# Side-chain replacements in a minibinder against a Sphingobacterium outer membrane protein

The target was an outer membrane protein beta-barrel domain-containing protein from Sphingobacterium.

Target sequence: MKYFFSALLLVFAAQLFAQQKTNQTKHLPFETIYFAGVQFNNASNLNRILKDYDSGKVPGFGWNAGAGLAYRIKQTLIGVNFSLSTSSKNDNTMNTGDFTVYVSTNAIHTGRLIFSPQLGVGTQSATFTVQKKNLNGKFEDFLTTQSNQTKLEHDAAIVDLSVTLKTSNSERTSFRPECRIGYKSSIAQNEWKVVNAAVSNVTKDRLGHFYVQLAWGIGR

Starting binder sequence: MKDEQLQDFLKMFYRFLPRAEEFLEELLEELEELKKKKKDDDDDDDDDDDDIEEALEAFLPILKIALPIIKAFMAIIKKAKDDDDDDDDDDD

Modelled complex:
Amino acid sequence: MKYFFSALLLVFAAQLFAQQKTNQTKHLPFETIYFAGVQFNNASNLNRILKDYDSGKVPGFGWNAGAGLAYRIKQTLIGVNFSLSTSSKNDNTMNTGDFTVYVSTNAIHTGRLIFSPQLGVGTQSATFTVQKKNLNGKFEDFLTTQSNQTKLEHDAAIVDLSVTLKTSNSERTSFRPECRIGYKSSIAQNEWKVVNAAVSNVTKDRLGHFYVQLAWGIGR
Amino acid sequence: MKDEQLQDFLKMFYRFLPRAEEFLEELLEELEELKKKKKDDDDDDDDDDDDIEEALEAFLPILKIALPIIKAFMAIIKKAKDDDDDDDDDDD
Repeated sequence: MKYFFSALLLVFAAQLFAQQKTNQTKHLPFETIYFAGVQFNNASNLNRILKDYDSGKVPGFGWNAGAGLAYRIKQTLIGVNFSLSTSSKNDNTMNTGDFTVYVSTNAIHTGRLIFSPQLGVGTQSATFTVQKKNLNGKFEDFLTTQSNQTKLEHDAAIVDLSVTLKTSNSERTSFRPECRIGYKSSIAQNEWKVVNAAVSNVTKDRLGHFYVQLAWGIGR
Repeated sequence: MKDEQLQDFLKMFYRFLPRAEEFLEELLEELEELKKKKKDDDDDDDDDDDDIEEALEAFLPILKIALPIIKAFMAIIKKAKDDDDDDDDDDD
């Protein structure tokens, strides 16, 4: 528990440390960005199996937050994003972490709006916890049941496609609020592995997430 | 957040960090190799090569900053995990 907050503080300190190094060099257009939002999860194969065994479903709605570093060359942004998410429904929970490297452009204008398409690639780790429903009717079933939870893991290379909406005046300030809409997806169908078990016939999914975020750029 | 949900989130996070570090190291190595290959190539076709090299030189500092940050988190978390595991040891 205390180490989660230590990790967040270290990310914050590293961002400040990077700003100091940028100030040593000649005027580099370096910025940090923070974001938070909502997402909609897509794991169709796992959901079909959960429905067949009356085990609920993958939570469709969730929350995300993260941070990134970006470097600007003219109208092009190059950077990294670190993102975490959590989604819960009916005691089923999905947690994800992903890290992407991306390229983006600010070159598309429409009036005062800037449309910045973004393409990223990276890695994602997901953990899904499913609650098993209790069987009614037999007393010995309640006494002998060890756990009502099964934990599944999905690890994959991912692609992240998004568009960021900005205003032209936000490009002129050190604080730049933005709206980001996008989709992350596993590049391939990857296995849902059962934690601490050897299981045959594991199902595979191309785990996907449609998301909407508010983002804030800080720096130049 | 319940303690169990927080522990599940932290277990995912601990599994994620090494994968992110590995991805970043592999990407950094590939970009350094590409930069070396472009310098050994004496073909000076057009201005697009200069823009690609400029992008590579911009990517490398960002990745080189991100990698030590991830490694520092991994080291702190590994040390904390080892201290907790030592409380459960059978007297090595």

All structures and effects on binding described here were computed rather than measured.

## Step 1. D3->T/L24->R

The starting design ranked worse with D3->T/L24->R. Binder D3 had no stable partner, whereas L24, also in helix 1, lay against target F99. The variant could not be placed reliably on the target. A charged arginine beside that aromatic ring was the likelier cause, although the replacements were not separated. The starting design remained the current lead.

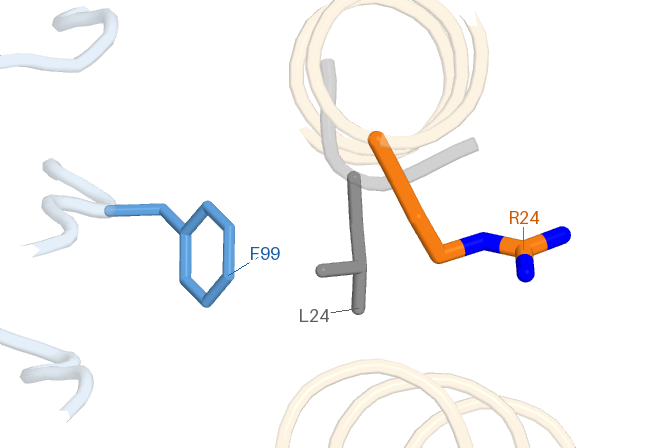
L24->R beside target F99, with the old side chain in gray, the new one in orange and the target in blue. These views use one predicted model apiece and draw its polar contacts as dashes; some don't hold up in repeat predictions, and the text doesn't count them.

## Step 2. D8->K/F59->Y

Computed binding went down sharply with D8->K/F59->Y, and the pair was dropped. Binder D8 had formed a salt bridge with target K151, and F59 in helix 2 had rested on target I78 and V101. No dependable pose emerged. Lysine may have repelled K151, the tyrosine hydroxyl may have suited the hydrophobic patch poorly, or both.

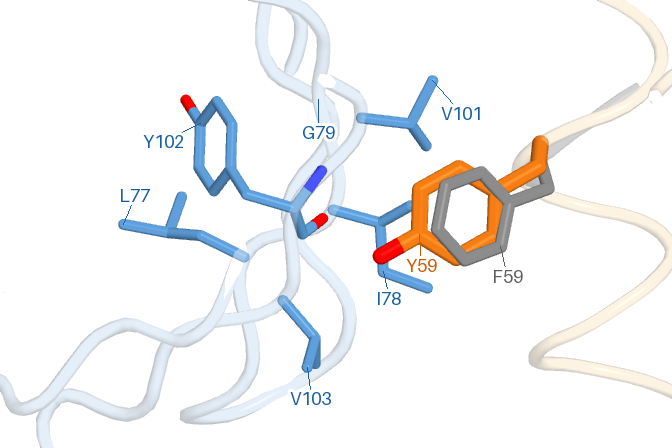
F59->Y, overlaid on the earlier design's pose, near target I78, G79 and V101.

## Step 3. L10->K/F23->Q/A80->M

Predicted affinity was essentially unchanged by L10->K/F23->Q/A80->M, which was not adopted. Binder F23 had covered target F99, V101 and V121 to T123, while glutamine only grazed G122 and T123. Binder position 10 lost a marginal contact with target M1, and position 80 stayed against target Y3. A new salt bridge from binder E54 to target K74 may have helped offset the lost packing.

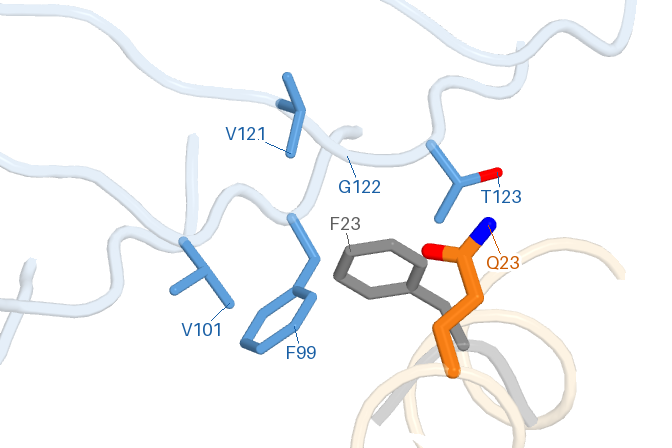
F23->Q among target F99, V101, V121, G122 and T123.

## Step 4. F16->M

F16->M was predicted to boost binding, and this variant became the current lead. In the middle of helix 1, methionine met the same target strand residues as phenylalanine had: F82, G97, D98, F99 and S125. Elsewhere, binder Q5 gained a hydrogen bond to target T86 and binder R19 reached target T123, though some neighbouring packing was lost. The flexible, unbranched side chain probably let the helix settle more comfortably on the sheet.

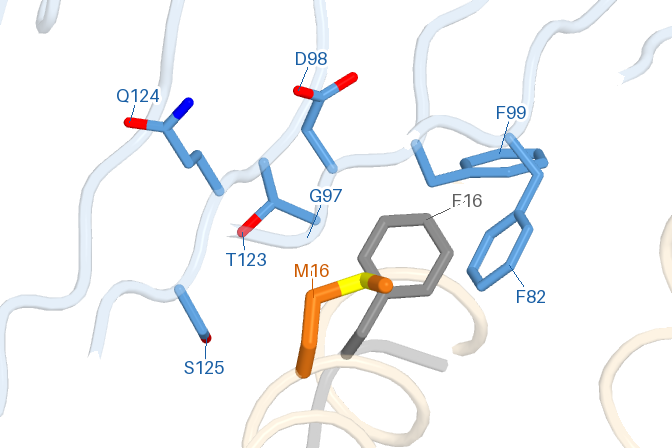
F16->M with target F82, G97, D98, F99 and S125.

## Step 5. I62->W/I76->Q

The predicted effect of I62->W/I76->Q was strongly negative, so neither was kept. In helix 2, I62 had fitted against target F30, L69 and A70, while I76 had no lasting contact. The variant's position on the target was uncertain. Tryptophan may have been too bulky for the isoleucine site, but an effect of glutamine on the binder's own fold could not be excluded.

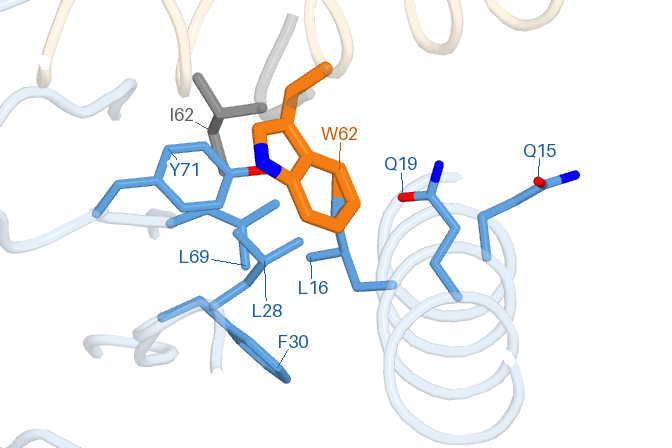
I62->W near target L28, F30, L69 and Y71.

## Step 6. M12->Q/P61->I

With M12->Q/P61->I, predicted affinity was higher, and both replacements were carried forward. Binder Q12 retained methionine's packing with target N95, T96 and A126 and added hydrogen bonds to S125 and T127, as suits an amide on a polar surface. Binder P61 had only brushed target F30, whereas isoleucine lay against both F30 and Y71. Removing proline may also have steadied helix 2. Either replacement could have supplied the gain.

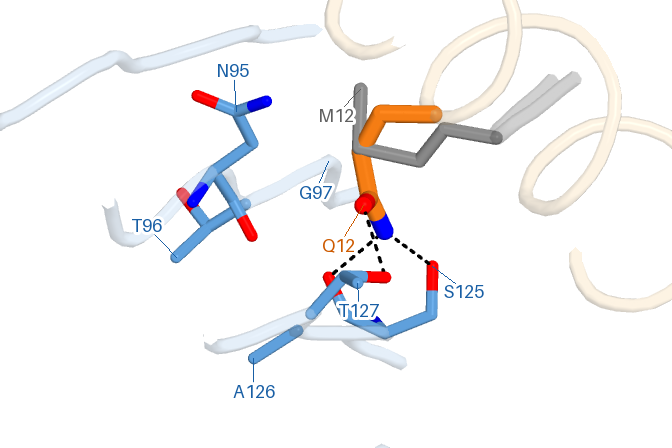
M12->Q, with the old binder overlaid on the new pose, beside target N95, T96, S125 and T127.

## Step 7. Q12->N

Q12->N ranked about level with the current lead, which stayed in place. The shorter amide still hydrogen-bonded to target T127, and it exchanged the bonds to S125 for one to the backbone of N95. Target F82 lost contact with binder F13 and M16 but gained binder I70. Both amide lengths therefore seemed acceptable here.

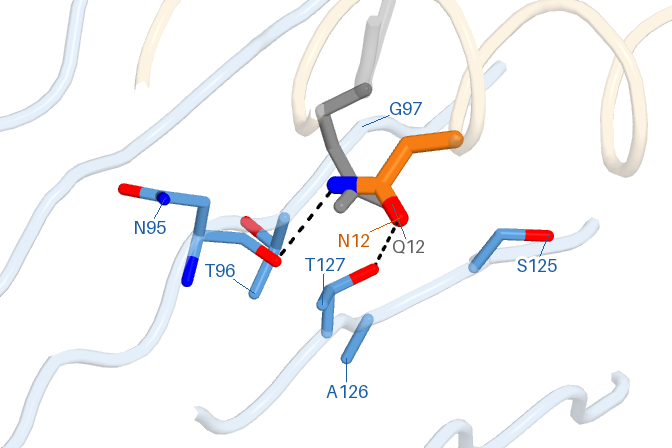
Q12->N with target N95, S125, A126 and T127.

## Step 8. E30->A/E33->I

E30->A/E33->I was predicted to diminish binding greatly and was discarded. Late in binder helix 1, E30 had touched target K2 and Y3 and hydrogen-bonded to S6, while E33 had hydrogen-bonded to Y3. Neither nonpolar replacement held a contact, and binder L27 and L31 came away from target S6 and L10. The glutamates apparently helped hold the target's N-terminal helix alongside the binder, though their separate shares were unknown.

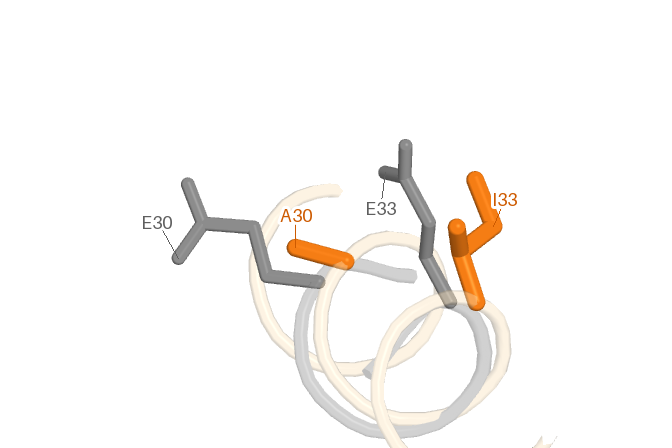
E30->A/E33->I, with the old binder overlaid on the new pose and no target residue near enough to draw.

## Step 9. Q12->N/P18->T/E30->D

Computed binding went up with Q12->N/P18->T/E30->D, and all three entered the current lead. Binder N12 hydrogen-bonded to the backbone of target S125 and T127 and to the T127 side chain. Binder D30 preserved the contact with target Y3 and the bond to S6. Position 18 had no steady partner before or after, but threonine restored a backbone NH that proline lacks, which may have regularized helix 1. Since Q12->N alone had been neutral, the gain presumably required at least one of the other replacements.

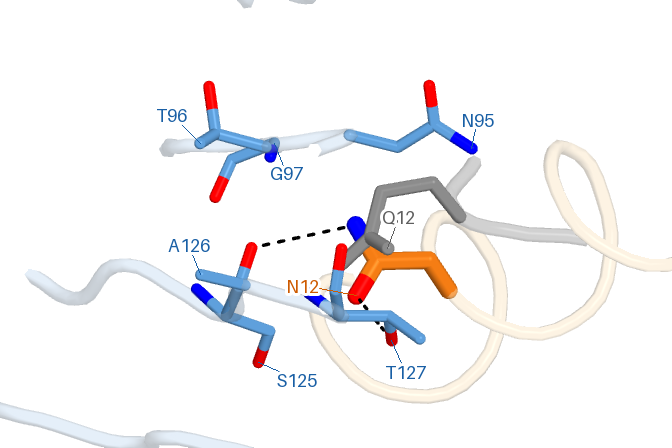
Q12->N facing target N95 to G97 and S125 to T127.

## Step 10. F13->W/R15->H

The variant carrying F13->W/R15->H ranked far worse and was set aside. Binder R15 had formed salt bridges with target E153 and D155 and hydrogen bonds with A126 and T127. Histidine, shorter and mostly uncharged, stayed beside the acidic pair but bonded only to D155. Binder W13 added target F82 to its L84 contact, while neighbouring binder F9 lost target L84 and N95. Both the broken arginine network and crowding by tryptophan were plausible causes.

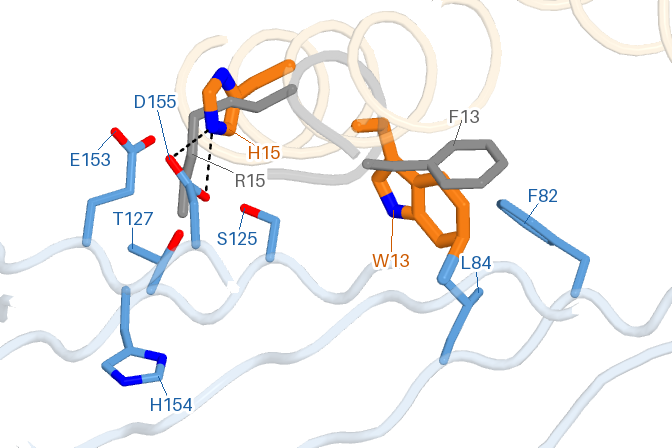
F13->W/R15->H with target F82, L84, T127, E153 and D155.

## Step 11. L31->Y

Predicted affinity was much lower after L31->Y, leaving the current lead unchanged. Binder L31 had leaned on L10 in the target's N-terminal helix, and tyrosine found no stable partner. In helix 2, binder A58, F59 and I61 also lost their respective contacts with target Y71, V101 and F30. In this sequence background, the larger ring seemed to disturb the fit well beyond its own site.

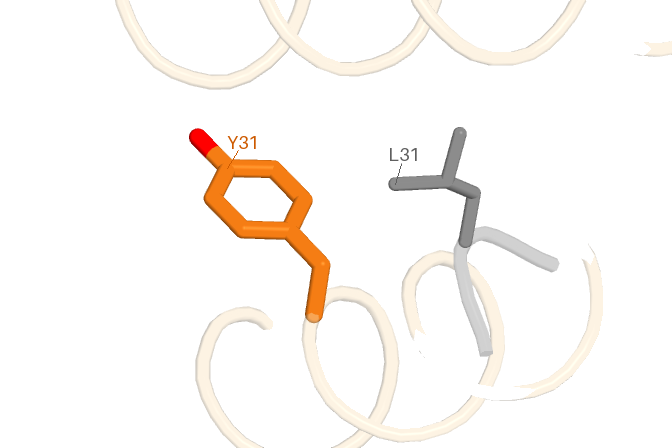
L31->Y, with the old binder overlaid on the new pose and no target residue within drawing range.

## Step 12. M16->Y

M16->Y had a large negative predicted effect and was not retained. Methionine had lain over target G97, D98 and F99. Tyrosine kept G97 but shifted toward F82, L84, T96 and S125. Binder F9 lost target L84 and N95, and binder N12 lost its bond to the target S125 backbone. Together with step 4, this suggested that a rigid aromatic ring fitted here less well than a pliable chain.

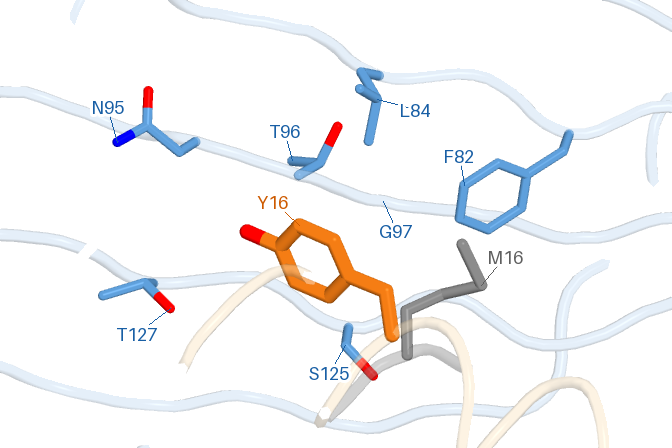
M16->Y among target F82, L84, T96, G97 and S125.

## Step 13. F13->T/R19->N/L31->Y

Computed binding hardly moved with F13->T/R19->N/L31->Y, and the current lead was kept. Binder T13 still touched target L84. Binder N19 remained against target T123 and hydrogen-bonded to S125 and D155, where arginine had bonded to T123. This time binder Y31 found a partner, bonding to the backbone of target S6. The new polar contacts may have compensated for the penalty seen in step 11, so the cost of tyrosine appeared to depend on context.

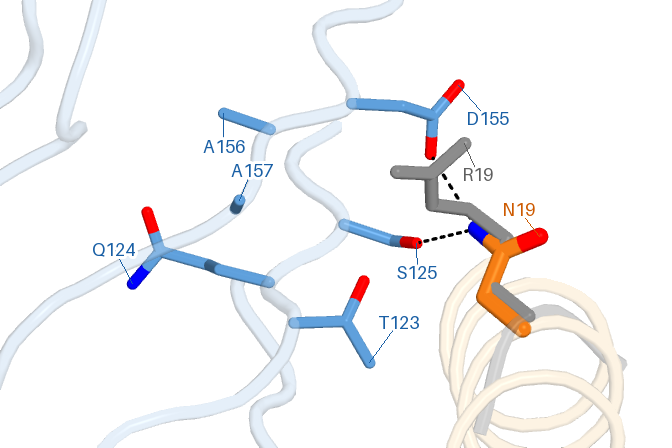
R19->N beside target T123, S125 and D155.

## Step 14. L24->I/I70->V

L24->I/I70->V sent computed binding steeply down and was rejected. Binder L24 and I70 had converged on target F99 from the two helices, with I70 also reaching target F82. No trustworthy pose was available to explain so large an effect from such conservative changes. Altered branching at position 24 or shorter reach at position 70 may have spoiled a close fit.

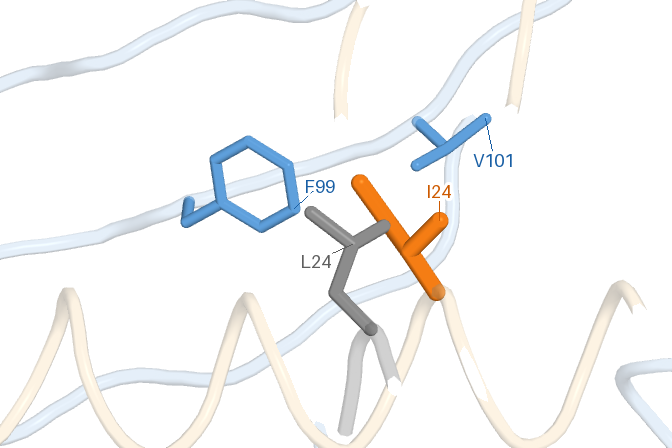
L24->I next to target F99 and V101.

## Step 15. M16->Y/D30->M

The combination M16->Y/D30->M ranked far worse than the current lead and went no further. Binder M16 had covered target G97 to F99, and binder D30 had engaged target Y3 and S6. The new complex could not be modelled with confidence. Tyrosine alone had been very costly in step 12, so little could be concluded about methionine at position 30.

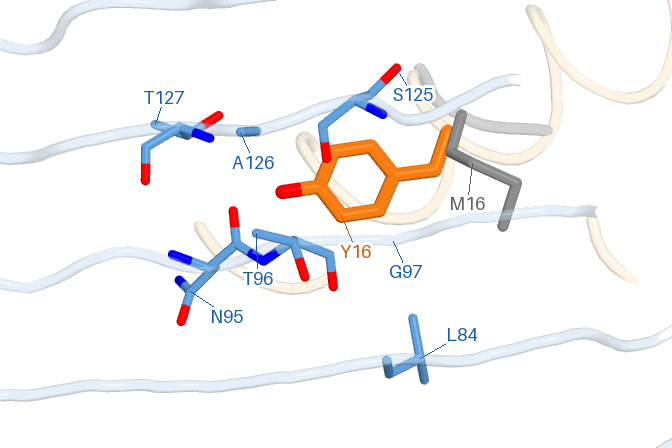
M16->Y, overlaid on the earlier design's pose, near target L84, N95, G97 and S125.

## Step 16. D30->N

The predicted effect of D30->N was neutral, and aspartate was retained. Asparagine stayed against target Y3, picked up K2, and hydrogen-bonded to the K2 backbone in place of S6. A negative charge thus seemed dispensable at binder position 30 when another hydrogen-bonding group took its place.

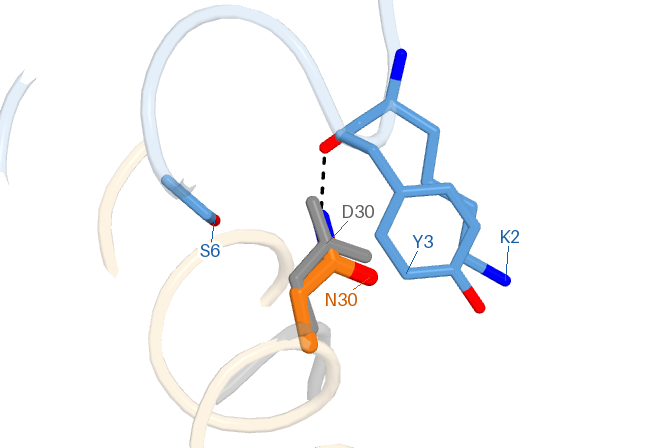
D30->N with target K2, Y3 and S6.

## Step 17. R19->L/A20->N

R19->L/A20->N was predicted to diminish binding severely, and neither replacement was taken up. Binder R19 had hydrogen-bonded to target T123 and lain along D155, while binder A20 had sat against target F99. The variant had no well-defined pose. Leucine could not offer the side-chain hydrogen bonds made by arginine or asparagine at position 19, and a larger polar residue at position 20 may have crowded F99. Either could have been responsible.

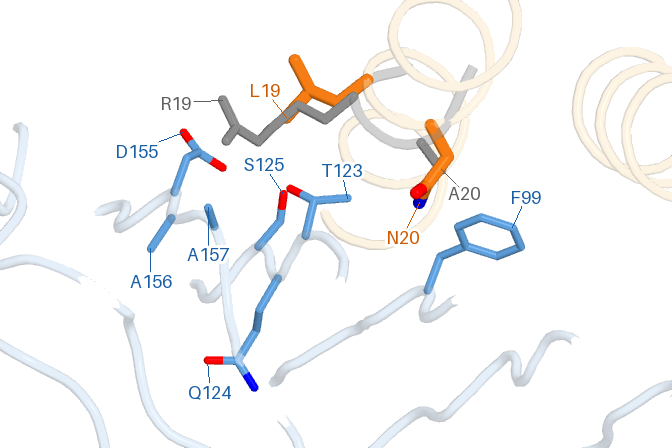
R19->L/A20->N, overlaid on the earlier design's pose, near target F99, T123, S125 and D155.

## The final design and the target's preferences

The best design overall came from step 9 and ranked far better than the start. It carried M12->N/F16->M/P18->T/E30->D/P61->I.

Final binder sequence: MKDEQLQDFLKNFYRMLTRAEEFLEELLEDLEELKKKKKDDDDDDDDDDDDIEEALEAFLIILKIALPIIKAFMAIIKKAKDDDDDDDDDDD

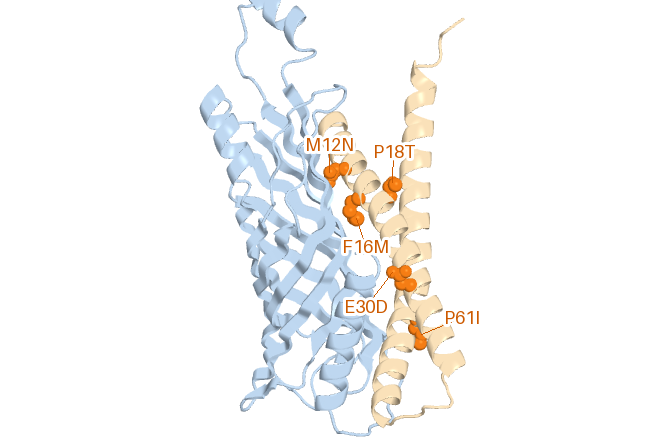
The final complex, with the target in pale blue, the binder in pale orange and side chains that differ from the start as orange spheres.

The predictions favored a closely fitted hydrophobic centre, with binder M16, A20, L24 and I70 gathered around target F99. Flexible methionine was preferred to phenylalanine at position 16, and strongly preferred to tyrosine. Along helix 2, F59 and I62 extended the nonpolar surface over target F30, L69, Y71, I78 and V101, joined by I61. Every variant that altered position 20, 24, 59, 62 or 70 ranked worse, always with a second replacement present, which argued for caution with added polarity or altered shape there. Binder F13 and F23 were more forgiving, accepting smaller polar residues within combinations.

Around this centre, the predictions favored matched polar groups: an acid at binder position 8 opposite target K151, an amide at 12 for target S125 and T127, arginine at 15 for target E153 and D155, and a hydrogen-bonding residue at 19. The target's N-terminal helix was best served by hydrogen-bonding side chains at binder positions 30 and 33, with leucine the safer choice at 31. Both helical prolines disappeared in improving steps, though neither removal was tested alone. On these predictions, the main changes to avoid were bulkier aromatics at positions 16, 31 and 62, a like charge facing target K151, and the removal of polar contacts along helix 1.